Client: The target is a bacterial flavin reductase like domain-containing protein: MHKTIEPKIFYFGTPVVLISTLNENGTPNLAPMSSAWWLNQSCMLGMSENSQTVTNLIRERECVLNLPSAALVCSVDKLALTTGKRHILEEKRNMGYEYVEDKFNRANLTAGFAQLVKAPVVNECLVQLEAIVKNIHSFDEPSAIKAIEMKIIKTHIDESILVKGKKNYIDPEKWKPLIMNFCDFFSLGGKIHPSRLAKPFISQYDND
The starting antibody Fv, numbered sequentially along each chain, is: VH: QVQLQQSGAELVKPGASVKLSCKASGYEFDDYWMNWVRQRPEQGLEWIGWIFPNNGETQYNEKFKGKATLTTDTSSSTAYMQLSRLTSEDSAVYFCARNLASSAFDYWGQGTLVTVSA VL: DIVMTQSPATLSVTPGDRVSLSCRASQSSRRYLHWYQQKSHESPRLLIKYDSRLESGIPSRFSGSGSGSDFTLSINSVEPEDVGVYYCQNNKGLRVTFGAGTKLELK

Modelled complex:
Amino acid sequence: MHKTIEPKIFYFGTPVVLISTLNENGTPNLAPMSSAWWLNQSCMLGMSENSQTVTNLIRERECVLNLPSAALVCSVDKLALTTGKRHILEEKRNMGYEYVEDKFNRANLTAGFAQLVKAPVVNECLVQLEAIVKNIHSFDEPSAIKAIEMKIIKTHIDESILVKGKKNYIDPEKWKPLIMNFCDFFSLGGKIHPSRLAKPFISQYDND
Amino acid sequence: QVQLQQSGAELVKPGASVKLSCKASGYEFDDYWMNWVRQRPEQGLEWIGWIFPNNGETQYNEKFKGKATLTTDTSSSTAYMQLSRLTSEDSAVYFCARNLASSAFDYWGQGTLVTVSA
Amino acid sequence: DIVMTQSPATLSVTPGDRVSLSCRASQSSRRYLHWYQQKSHESPRLLIKYDSRLESGIPSRFSGSGSGSDFTLSINSVEPEDVGVYYCQNNKGLRVTFGAGTKLELK
Repeated sequence: MHKTIEPKIFYFGTPVVLISTLNENGTPNLAPMSSAWWLNQSCMLGMSENSQTVTNLIRERECVLNLPSAALVCSVDKLALTTGKRHILEEKRNMGYEYVEDKFNRANLTAGFAQLVKAPVVNECLVQLEAIVKNIHSFDEPSAIKAIEMKIIKTHIDESILVKGKKNYIDPEKWKPLIMNFCDFFSLGGKIHPSRLAKPFISQYDND
Repeated sequence: QVQLQQSGAELVKPGASVKLSCKASGYEFDDYWMNWVRQRPEQGLEWIGWIFPNNGETQYNEKFKGKATLTTDTSSSTAYMQLSRLTSEDSAVYFCARNLASSAFDYWGQGTLVTVSA
Repeated sequence: DIVMTQSPATLSVTPGDRVSLSCRASQSSRRYLHWYQQKSHESPRLLIKYDSRLESGIPSRFSGSGSGSDFTLSINSVEPEDVGVYYCQNNKGLRVTFGAGTKLELK
């Protein structure tokens, strides 16, 4: 029997993204989020305009979108309730947020060089997407939320999750994304069915 | 194989306007910012401004506001710069160059010579 | 806008010399600083990006260093083909400024 409820959050199984950006002084910032979706070579991010990440995105117009595997859950969780903004709004302080200058060290993660952008990659993430900001939209006014349209301009995939002998195919049984499901982190369960809807898109890629 | 091909040399009279073009090939034109740079005879490089073809956003050096106007035609992958009310001080080579936001200018056009002569 | 000061204005060298070209920014500019080489009658060519990152295809005798507001382009052993003008560029805040350039010439 269905019940009518008023949930506080709407994370019904969303992938975690670690967004790396550069602060104005050239030091890196790192923040986890799950309000992202993907279509073609684009990604839409939903984020508070008051975050250090959005401040950096507006200024630098670039980032790396790093996708953690489920194995990185402890590192991701170490970033919970941290902010790269030295001055913390009272609302965030009441929620338990603290300022952390070195987010990479806090999470026990290492920064590496990206190919095109100056924001760093997260070395431990098997998927690293260099991206530029194409547009910024107001979202759900009067909330302080921005919908940020990103274009993926370079895709780095660790070879351990590729299909052997395929140039552009990620193996869905090898890629184990970290998932935010309501208030808890999950991994994927096993594959349960092939997708007929995916067949036309698979034939578009090089199957060498 | 990224290439920026600029329009040919211009000889114009004072007070005229000129429109220079920069045709891009070998990459996704509207993913990159297009910059314009002036170099007067035996002098250094002066940034004029940029345009982001995706949304038409522009940024100008204050020195060139009112002098230069940047536009693009994404269907032809071409950036344009119009220079107005030309004087002898505008005689120079004009370059186009692309970048990603705050990144370096990795590809440059060959330059267009503009000569303003009475 | 950030003012870029290059020195010296001209540098006369002998092939094989180790040389250093200076670029000073009026504000802290870590990771916003790039270097270009322009040979006579040519377009500028990117050498170094993000302070110290060598562009693909550029000889390893070129290197960049510095952070904050003081930056250096070094040529380990100058070759005759290195003659030209070298410019530093700052693009912090998506606004671009160039230094006045350093002319490298042979004695």

Consultant: All the structures and effects we discuss come from computation, not experiment.

Client: Does heavy-chain D31Y+light-chain L94G reduce affinity for the target?

Consultant: Yes, predicted affinity falls sharply. In the parent, heavy-chain D31 in CDR-H1 forms salt bridges with target K134 and K151, and light-chain L94 in CDR-L3 packs against target R61. Tyrosine removes the charge and glycine removes the side chain. The mutant has no reliable pose, and either loss could be responsible.

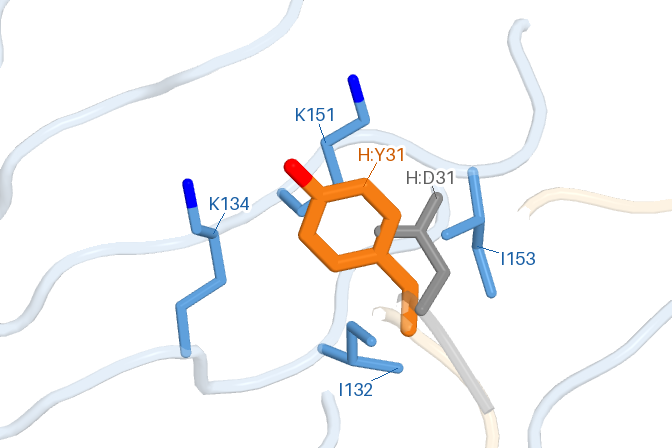
Heavy-chain D31Y near target I132, K134, K151 and I153, with the old side chain gray, the new one orange and target residues blue. These views use one predicted model apiece and draw its polar contacts as dashes; the text goes by what most predictions agree on, which may be fewer bonds.

Client: Up, down or flat: how does heavy-chain W33Y+light-chain L94S affect binding?

Consultant: Down, by prediction. Heavy-chain W33 in CDR-H1 and light-chain L94 both rest against target R61, whose long side chain offers a surface for packing. Both replacements are smaller and more polar, but without a trustworthy pose I cannot separate their effects.

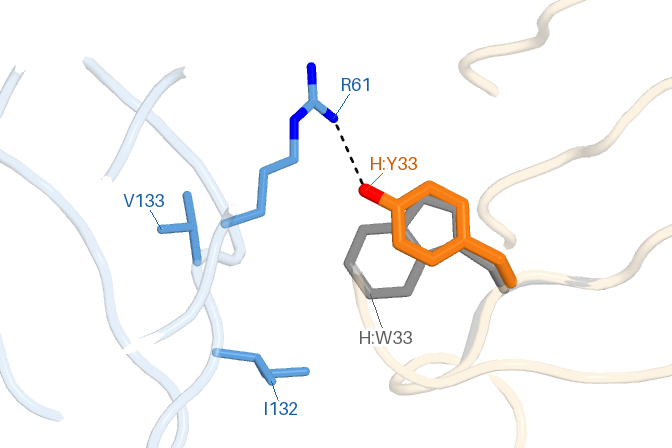
Heavy-chain W33Y beside target R61, I132 and V133.

Client: After light-chain R31Y+R53K, how well does the antibody bind?

Consultant: Probably far less well. Light-chain R31 in CDR-L1 lies against target L22, G26 and K118 and hydrogen-bonds to the G26 backbone. Light-chain R53 in CDR-L2 bonds to the backbone of target A114 and Q115. Neither replacement reproduces arginine's hydrogen-bonding group, which may matter, though no dependable pose emerges.

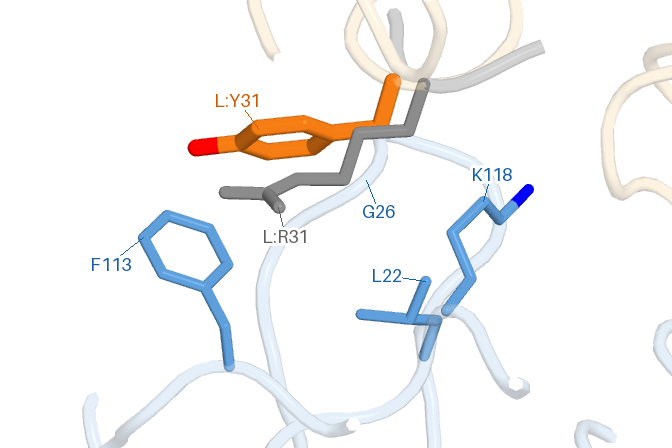
Light-chain R31Y among target L22, G26, F113 and K118.

Client: Does light-chain R31Y+L94S weaken binding?

Consultant: Yes, computed affinity drops steeply. This mutant alters both the arginine reaching target G26 and the leucine against target R61. Its placement is uncertain, and since each mutation has so far appeared only with another, neither can be singled out.

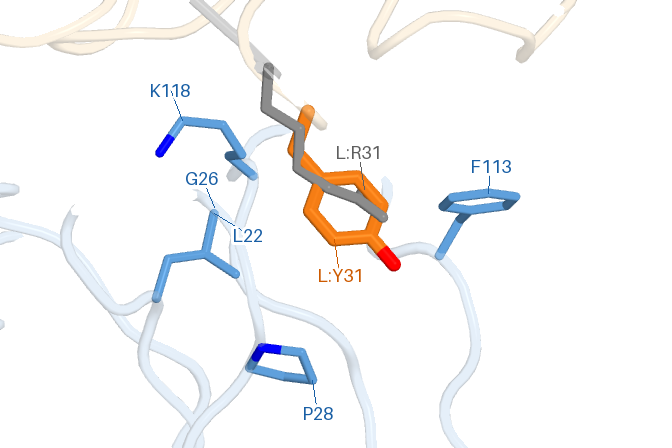
Light-chain R31Y with target L22, G26, P28, F113 and K118.

Client: Is binding up, down or flat with heavy-chain F52D?

Consultant: Far down, in the prediction. Heavy-chain F52 in CDR-H2 only grazes target V133 and K134, so its contacts do not explain the size of the drop, and the mutant cannot be placed reliably. The ring may support the surrounding loop in a way that a small, charged aspartate cannot.

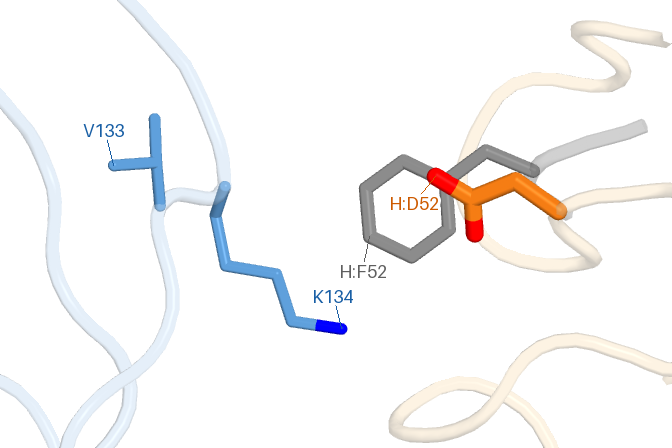
Heavy-chain F52D next to target V133 and K134.

Client: How well does it bind after heavy-chain S102F+light-chain Y50W?

Consultant: Probably much less well. Heavy-chain S102 in CDR-H3 hydrogen-bonds to target K118. Light-chain Y50 in CDR-L2 packs against target V117 and K118 and bonds to the L116 backbone. Both mutations remove a hydroxyl and add bulk near the same lysine. Crowding is plausible, but there is no reliable pose to check.

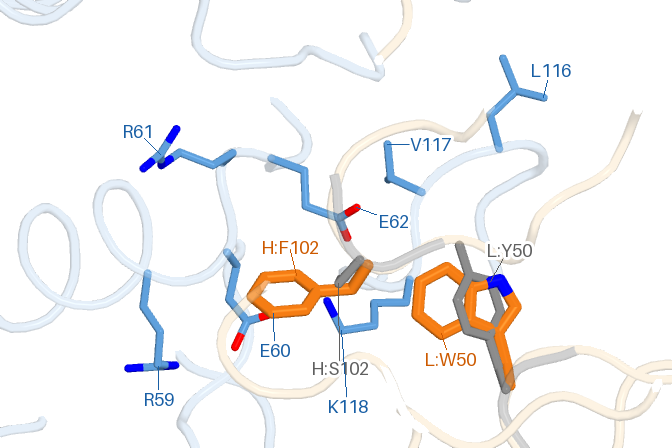
Light-chain Y50W and heavy-chain S102F, laid onto the parent's pose, with target R59, E60, R61, E62, L116, V117 and K118.

Client: Does heavy-chain L100K+light-chain R30H lower affinity?

Consultant: Yes, predicted affinity is far lower. Heavy-chain L100 in CDR-H3 sits on a hydrophobic patch of target L116, I132 and I153, while light-chain R30 in CDR-L1 just brushes target N25, G26 and T27. A charge on that patch is my main suspect, but the mutations come together and give no credible pose.

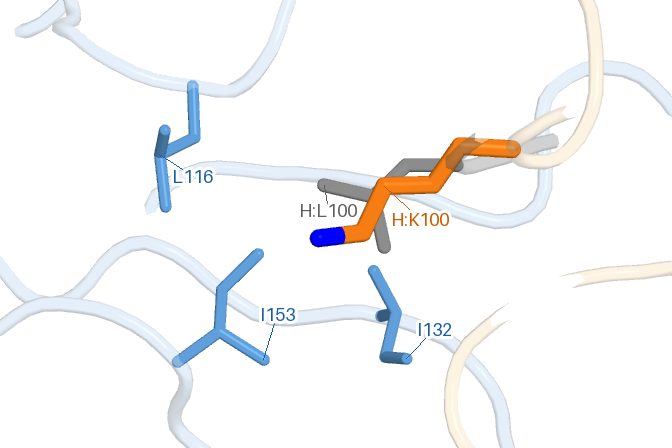
Heavy-chain L100K at target L116, I132 and I153.

Client: Up, down or flat for heavy-chain D31F+Y32E?

Consultant: Down, as computed. Phenylalanine cannot keep the salt bridges from heavy-chain D31 to target K134 and K151. Its neighbor Y32 has only glancing contact with target L116, and an acid there evidently does not compensate. The mutant's pose remains unresolved.

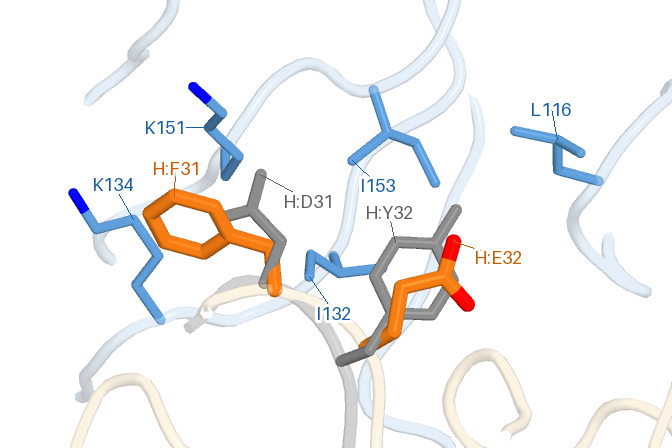
Heavy-chain D31F and Y32E near target L116, I132, K134, K151 and I153.

Client: After light-chain L94S alone, how well does it bind?

Consultant: Probably far less well, with no convincing pose. This isolates the leucine, and suggests that its packing against target R61 is something a short, polar serine cannot supply.

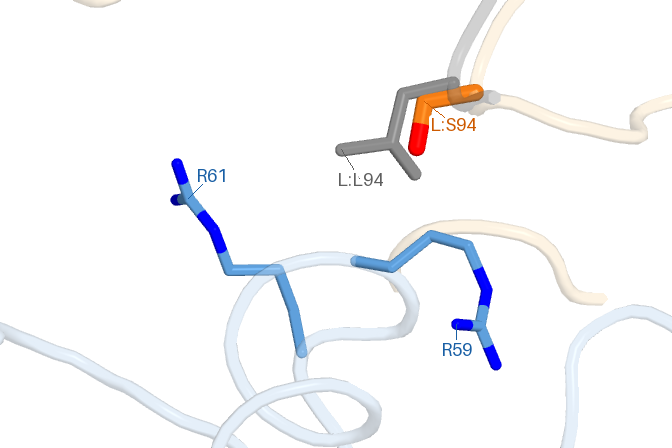
Light-chain L94S beside target R59 and R61.

Client: Does light-chain R53F reduce affinity?

Consultant: Yes, the modelled loss is large. Phenylalanine cannot donate the hydrogen bonds that light-chain R53 makes to the backbone of target A114 and Q115. That is a likely cause in this parent, although the mutant's position on the target is uncertain.

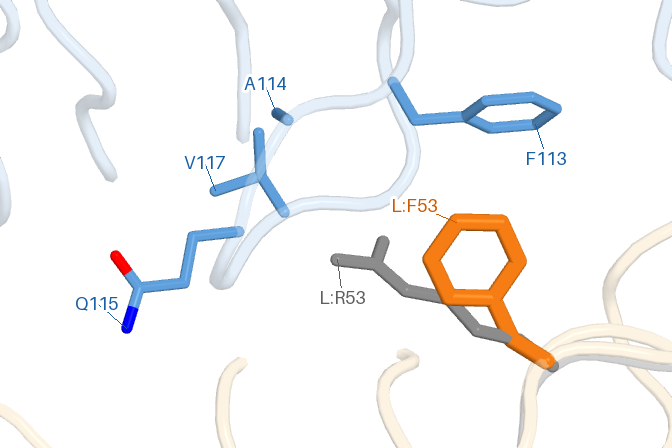
Light-chain R53F near target F113, A114, Q115 and V117.

Client: Up, down or flat with heavy-chain W33Y+light-chain S52R?

Consultant: Up, by prediction, and this mutant becomes the parent. Heavy-chain Y33 hydrogen-bonds to target R61, where tryptophan only packed. Light-chain position 52 in CDR-L2 makes no consistent target contact as either residue.

Elsewhere, heavy-chain D31 gains packing with target I132, heavy-chain N55 bonds to target N135, and heavy-chain A101 meets target E62. Light-chain Y50 and R53 lose their bonds to the backbone of target L116 and A114, respectively. The tyrosine is an attractive explanation, but neither mutation is tested alone.

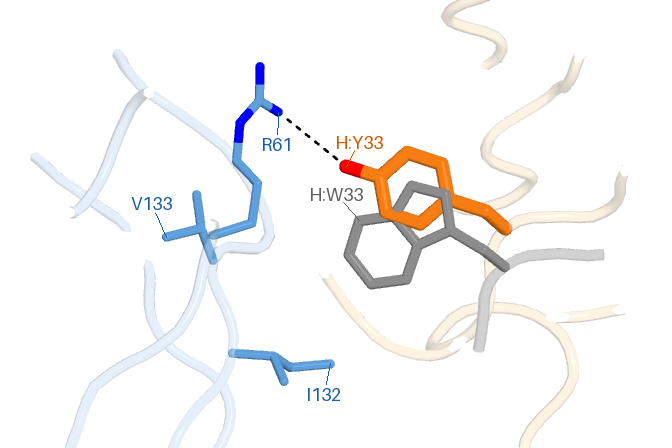
Heavy-chain W33Y with target R61, I132 and V133.

Client: How well does it bind after light-chain Y50E?

Consultant: Probably better, and this mutation is carried into the new parent too. Glutamate packs against target K118 as tyrosine did, and heavy-chain D31 gains packing with target K151. A negative charge near the lysine may help, but no salt bridge appears there, so the contacts only partly explain the gain.

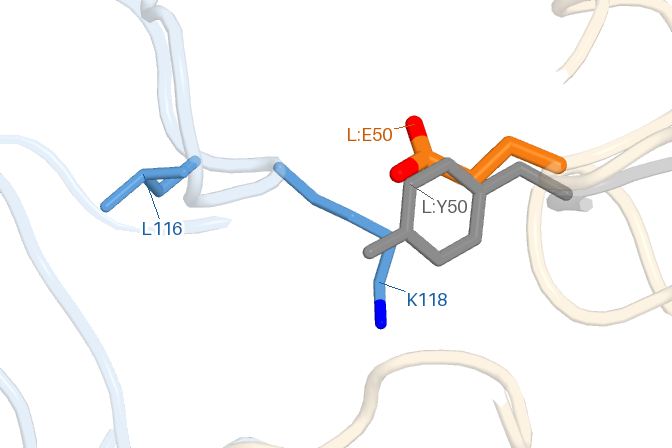
Light-chain Y50E beside target L116 and K118.

Client: Does heavy-chain D31Y+light-chain S29A reduce affinity?

Consultant: Yes, predicted affinity decreases. Heavy-chain Y31 still packs against target I132 and K151 and adds I153, but the salt bridges to K134 and K151 disappear. The backbone of heavy-chain D30 also loses its bond to target K134, while that of light-chain R31 gains one to target K118. Light-chain position 29 in CDR-L1 has no stable contact either way, so the lost charge seems the likelier cause.

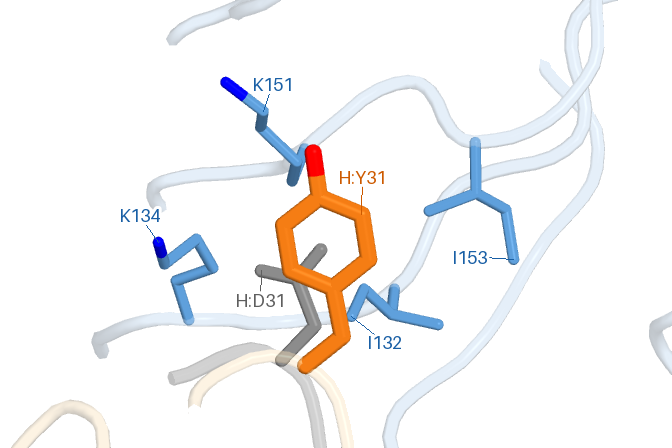
Heavy-chain D31Y among target I132, K134, K151 and I153.

Client: Is light-chain S29A+L94S up, down or flat?

Consultant: Down, in the model. Light-chain S94 gives up the packing against target R61 and only skims R59, while A29 makes no lasting contact. Light-chain R53 regains its bond to the target A114 backbone. However, heavy-chain Y33 loses its bond to target R61, heavy-chain N55 its bond to the target K134 backbone, and light-chain K92 its salt bridge with target E24. The leucine may therefore steady contacts beyond its own.

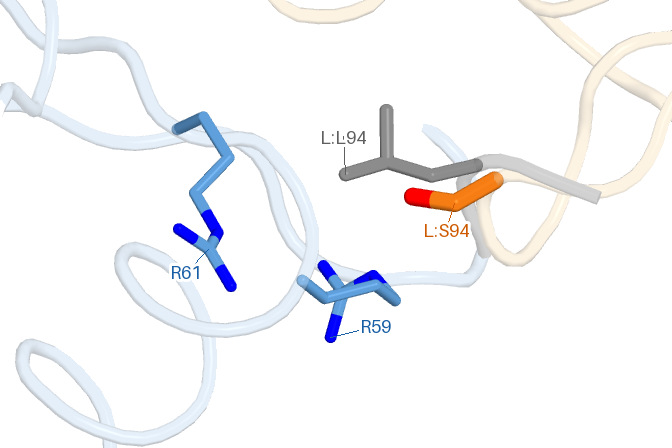
Light-chain L94S near target R59 and R61.

Client: After heavy-chain D31Y+N54D, how well does it bind?

Consultant: Probably far less well. Heavy-chain Y31 packs against target I132 and K151 without the salt bridges. In CDR-H2, D54 forms a salt bridge with target K134, replacing the asparagine's packing and its bond to that residue's backbone.

Heavy-chain D30 and F52 also lose contact with target K134, and heavy-chain S102 loses its bond to the target E60 backbone. Heavy-chain L100 gains target L116, and the light-chain R31 backbone bonds to target K118. Moving the acid to another loop apparently cannot replace the original arrangement.

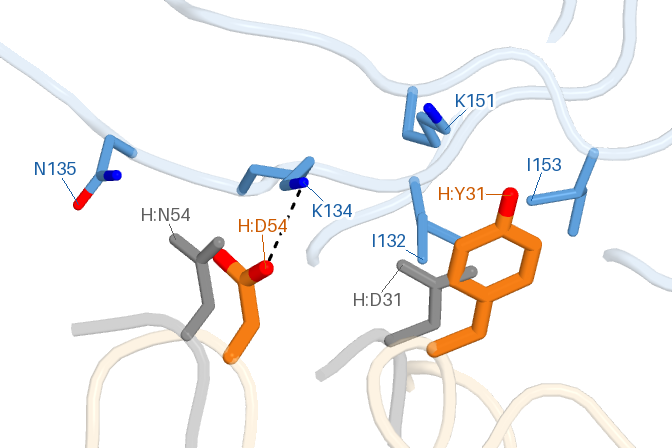
Heavy-chain D31Y and N54D with target I132, K134, N135, K151 and I153.

Client: Does heavy-chain N54D+light-chain S29A weaken binding?

Consultant: Yes, affinity is expected to decrease. Heavy-chain D54 packs against target K134 and forms a salt bridge with it, but loses the bond to its backbone. Heavy-chain N55 loses its bonds to target K134 and N135, and heavy-chain S102 its bond to the target E60 backbone. Light-chain A29 again has no regular contact. Asparagine can donate a hydrogen bond where aspartate cannot, and that network may be worth more than an added charge pair.

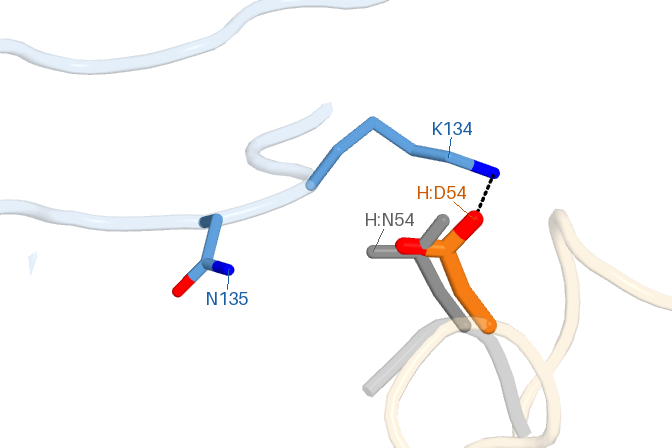
Heavy-chain N54D beside target K134 and N135.

Client: Up, down or flat for heavy-chain D31Y+light-chain R31Y?

Consultant: Far down, by prediction. Heavy-chain Y31 again trades salt bridges for packing, against target I132, K151 and I153. Heavy-chain D30 loses its bond to target K134, though heavy-chain L100 gains target L116. In this parent, light-chain R31 packs against target K118 and bonds to its backbone, whereas tyrosine lies against target N25 and G26 instead. Both mutations exchange polar contacts for packing, and both may contribute.

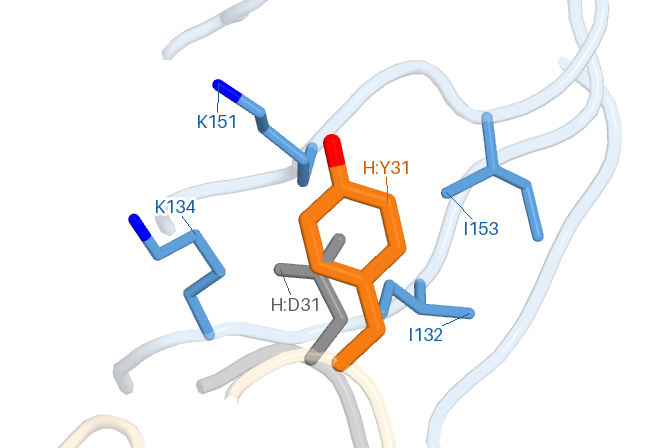
Heavy-chain D31Y near target I132, K134, K151 and I153.

Client: Which design is best overall?

Consultant: The one carrying heavy-chain W33Y and light-chain S52R+Y50E. It is predicted to bind far better than the start, with moderate confidence in its interface. Its sequence is: VH: QVQLQQSGAELVKPGASVKLSCKASGYEFDDYYMNWVRQRPEQGLEWIGWIFPNNGETQYNEKFKGKATLTTDTSSSTAYMQLSRLTSEDSAVYFCARNLASSAFDYWGQGTLVTVSA VL: DIVMTQSPATLSVTPGDRVSLSCRASQSSRRYLHWYQQKSHESPRLLIKEDRRLESGIPSRFSGSGSGSDFTLSINSVEPEDVGVYYCQNNKGLRVTFGAGTKLELK

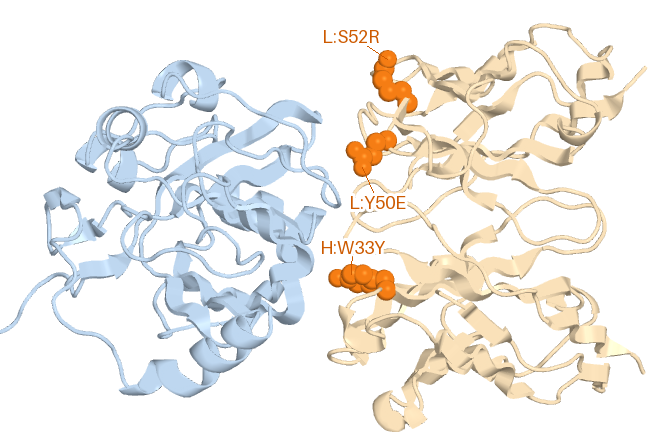
The final complex, with the target pale blue, the binder pale orange and side chains that differ from the start as orange spheres.

Client: What does this target want from a binder?

Consultant: The predictions favor an acid at heavy-chain 31 to pair with target K134 and K151. They also favor the aromatic F52 and the neutral amides N54 and N55 of the heavy chain along target K134 and N135. Hydrophobic heavy-chain L100 covers target I132 and I153.

Around target R61, they favor leucine at light-chain 94, with heavy-chain Y33 hydrogen-bonding, E57 forming a salt bridge and A101 packing. Around target K118, they favor glutamate at light-chain 50, arginine at light-chain 31 and a small hydroxyl at heavy-chain 102. That serine and light-chain Y32 also bond to target E60, while light-chain K92 pairs with target E24.

The clearest things to avoid, from single mutations, are light-chain L94S, heavy-chain F52D and light-chain R53F. Evidence from paired mutations also argues against aromatics at position 31 of either chain, an acid at heavy-chain 54, a positive charge on the hydrophobic patch and extra bulk near target K118. Overall, the predictions favor preserving the charge pairs and backbone hydrogen bonds over trading them for more packing.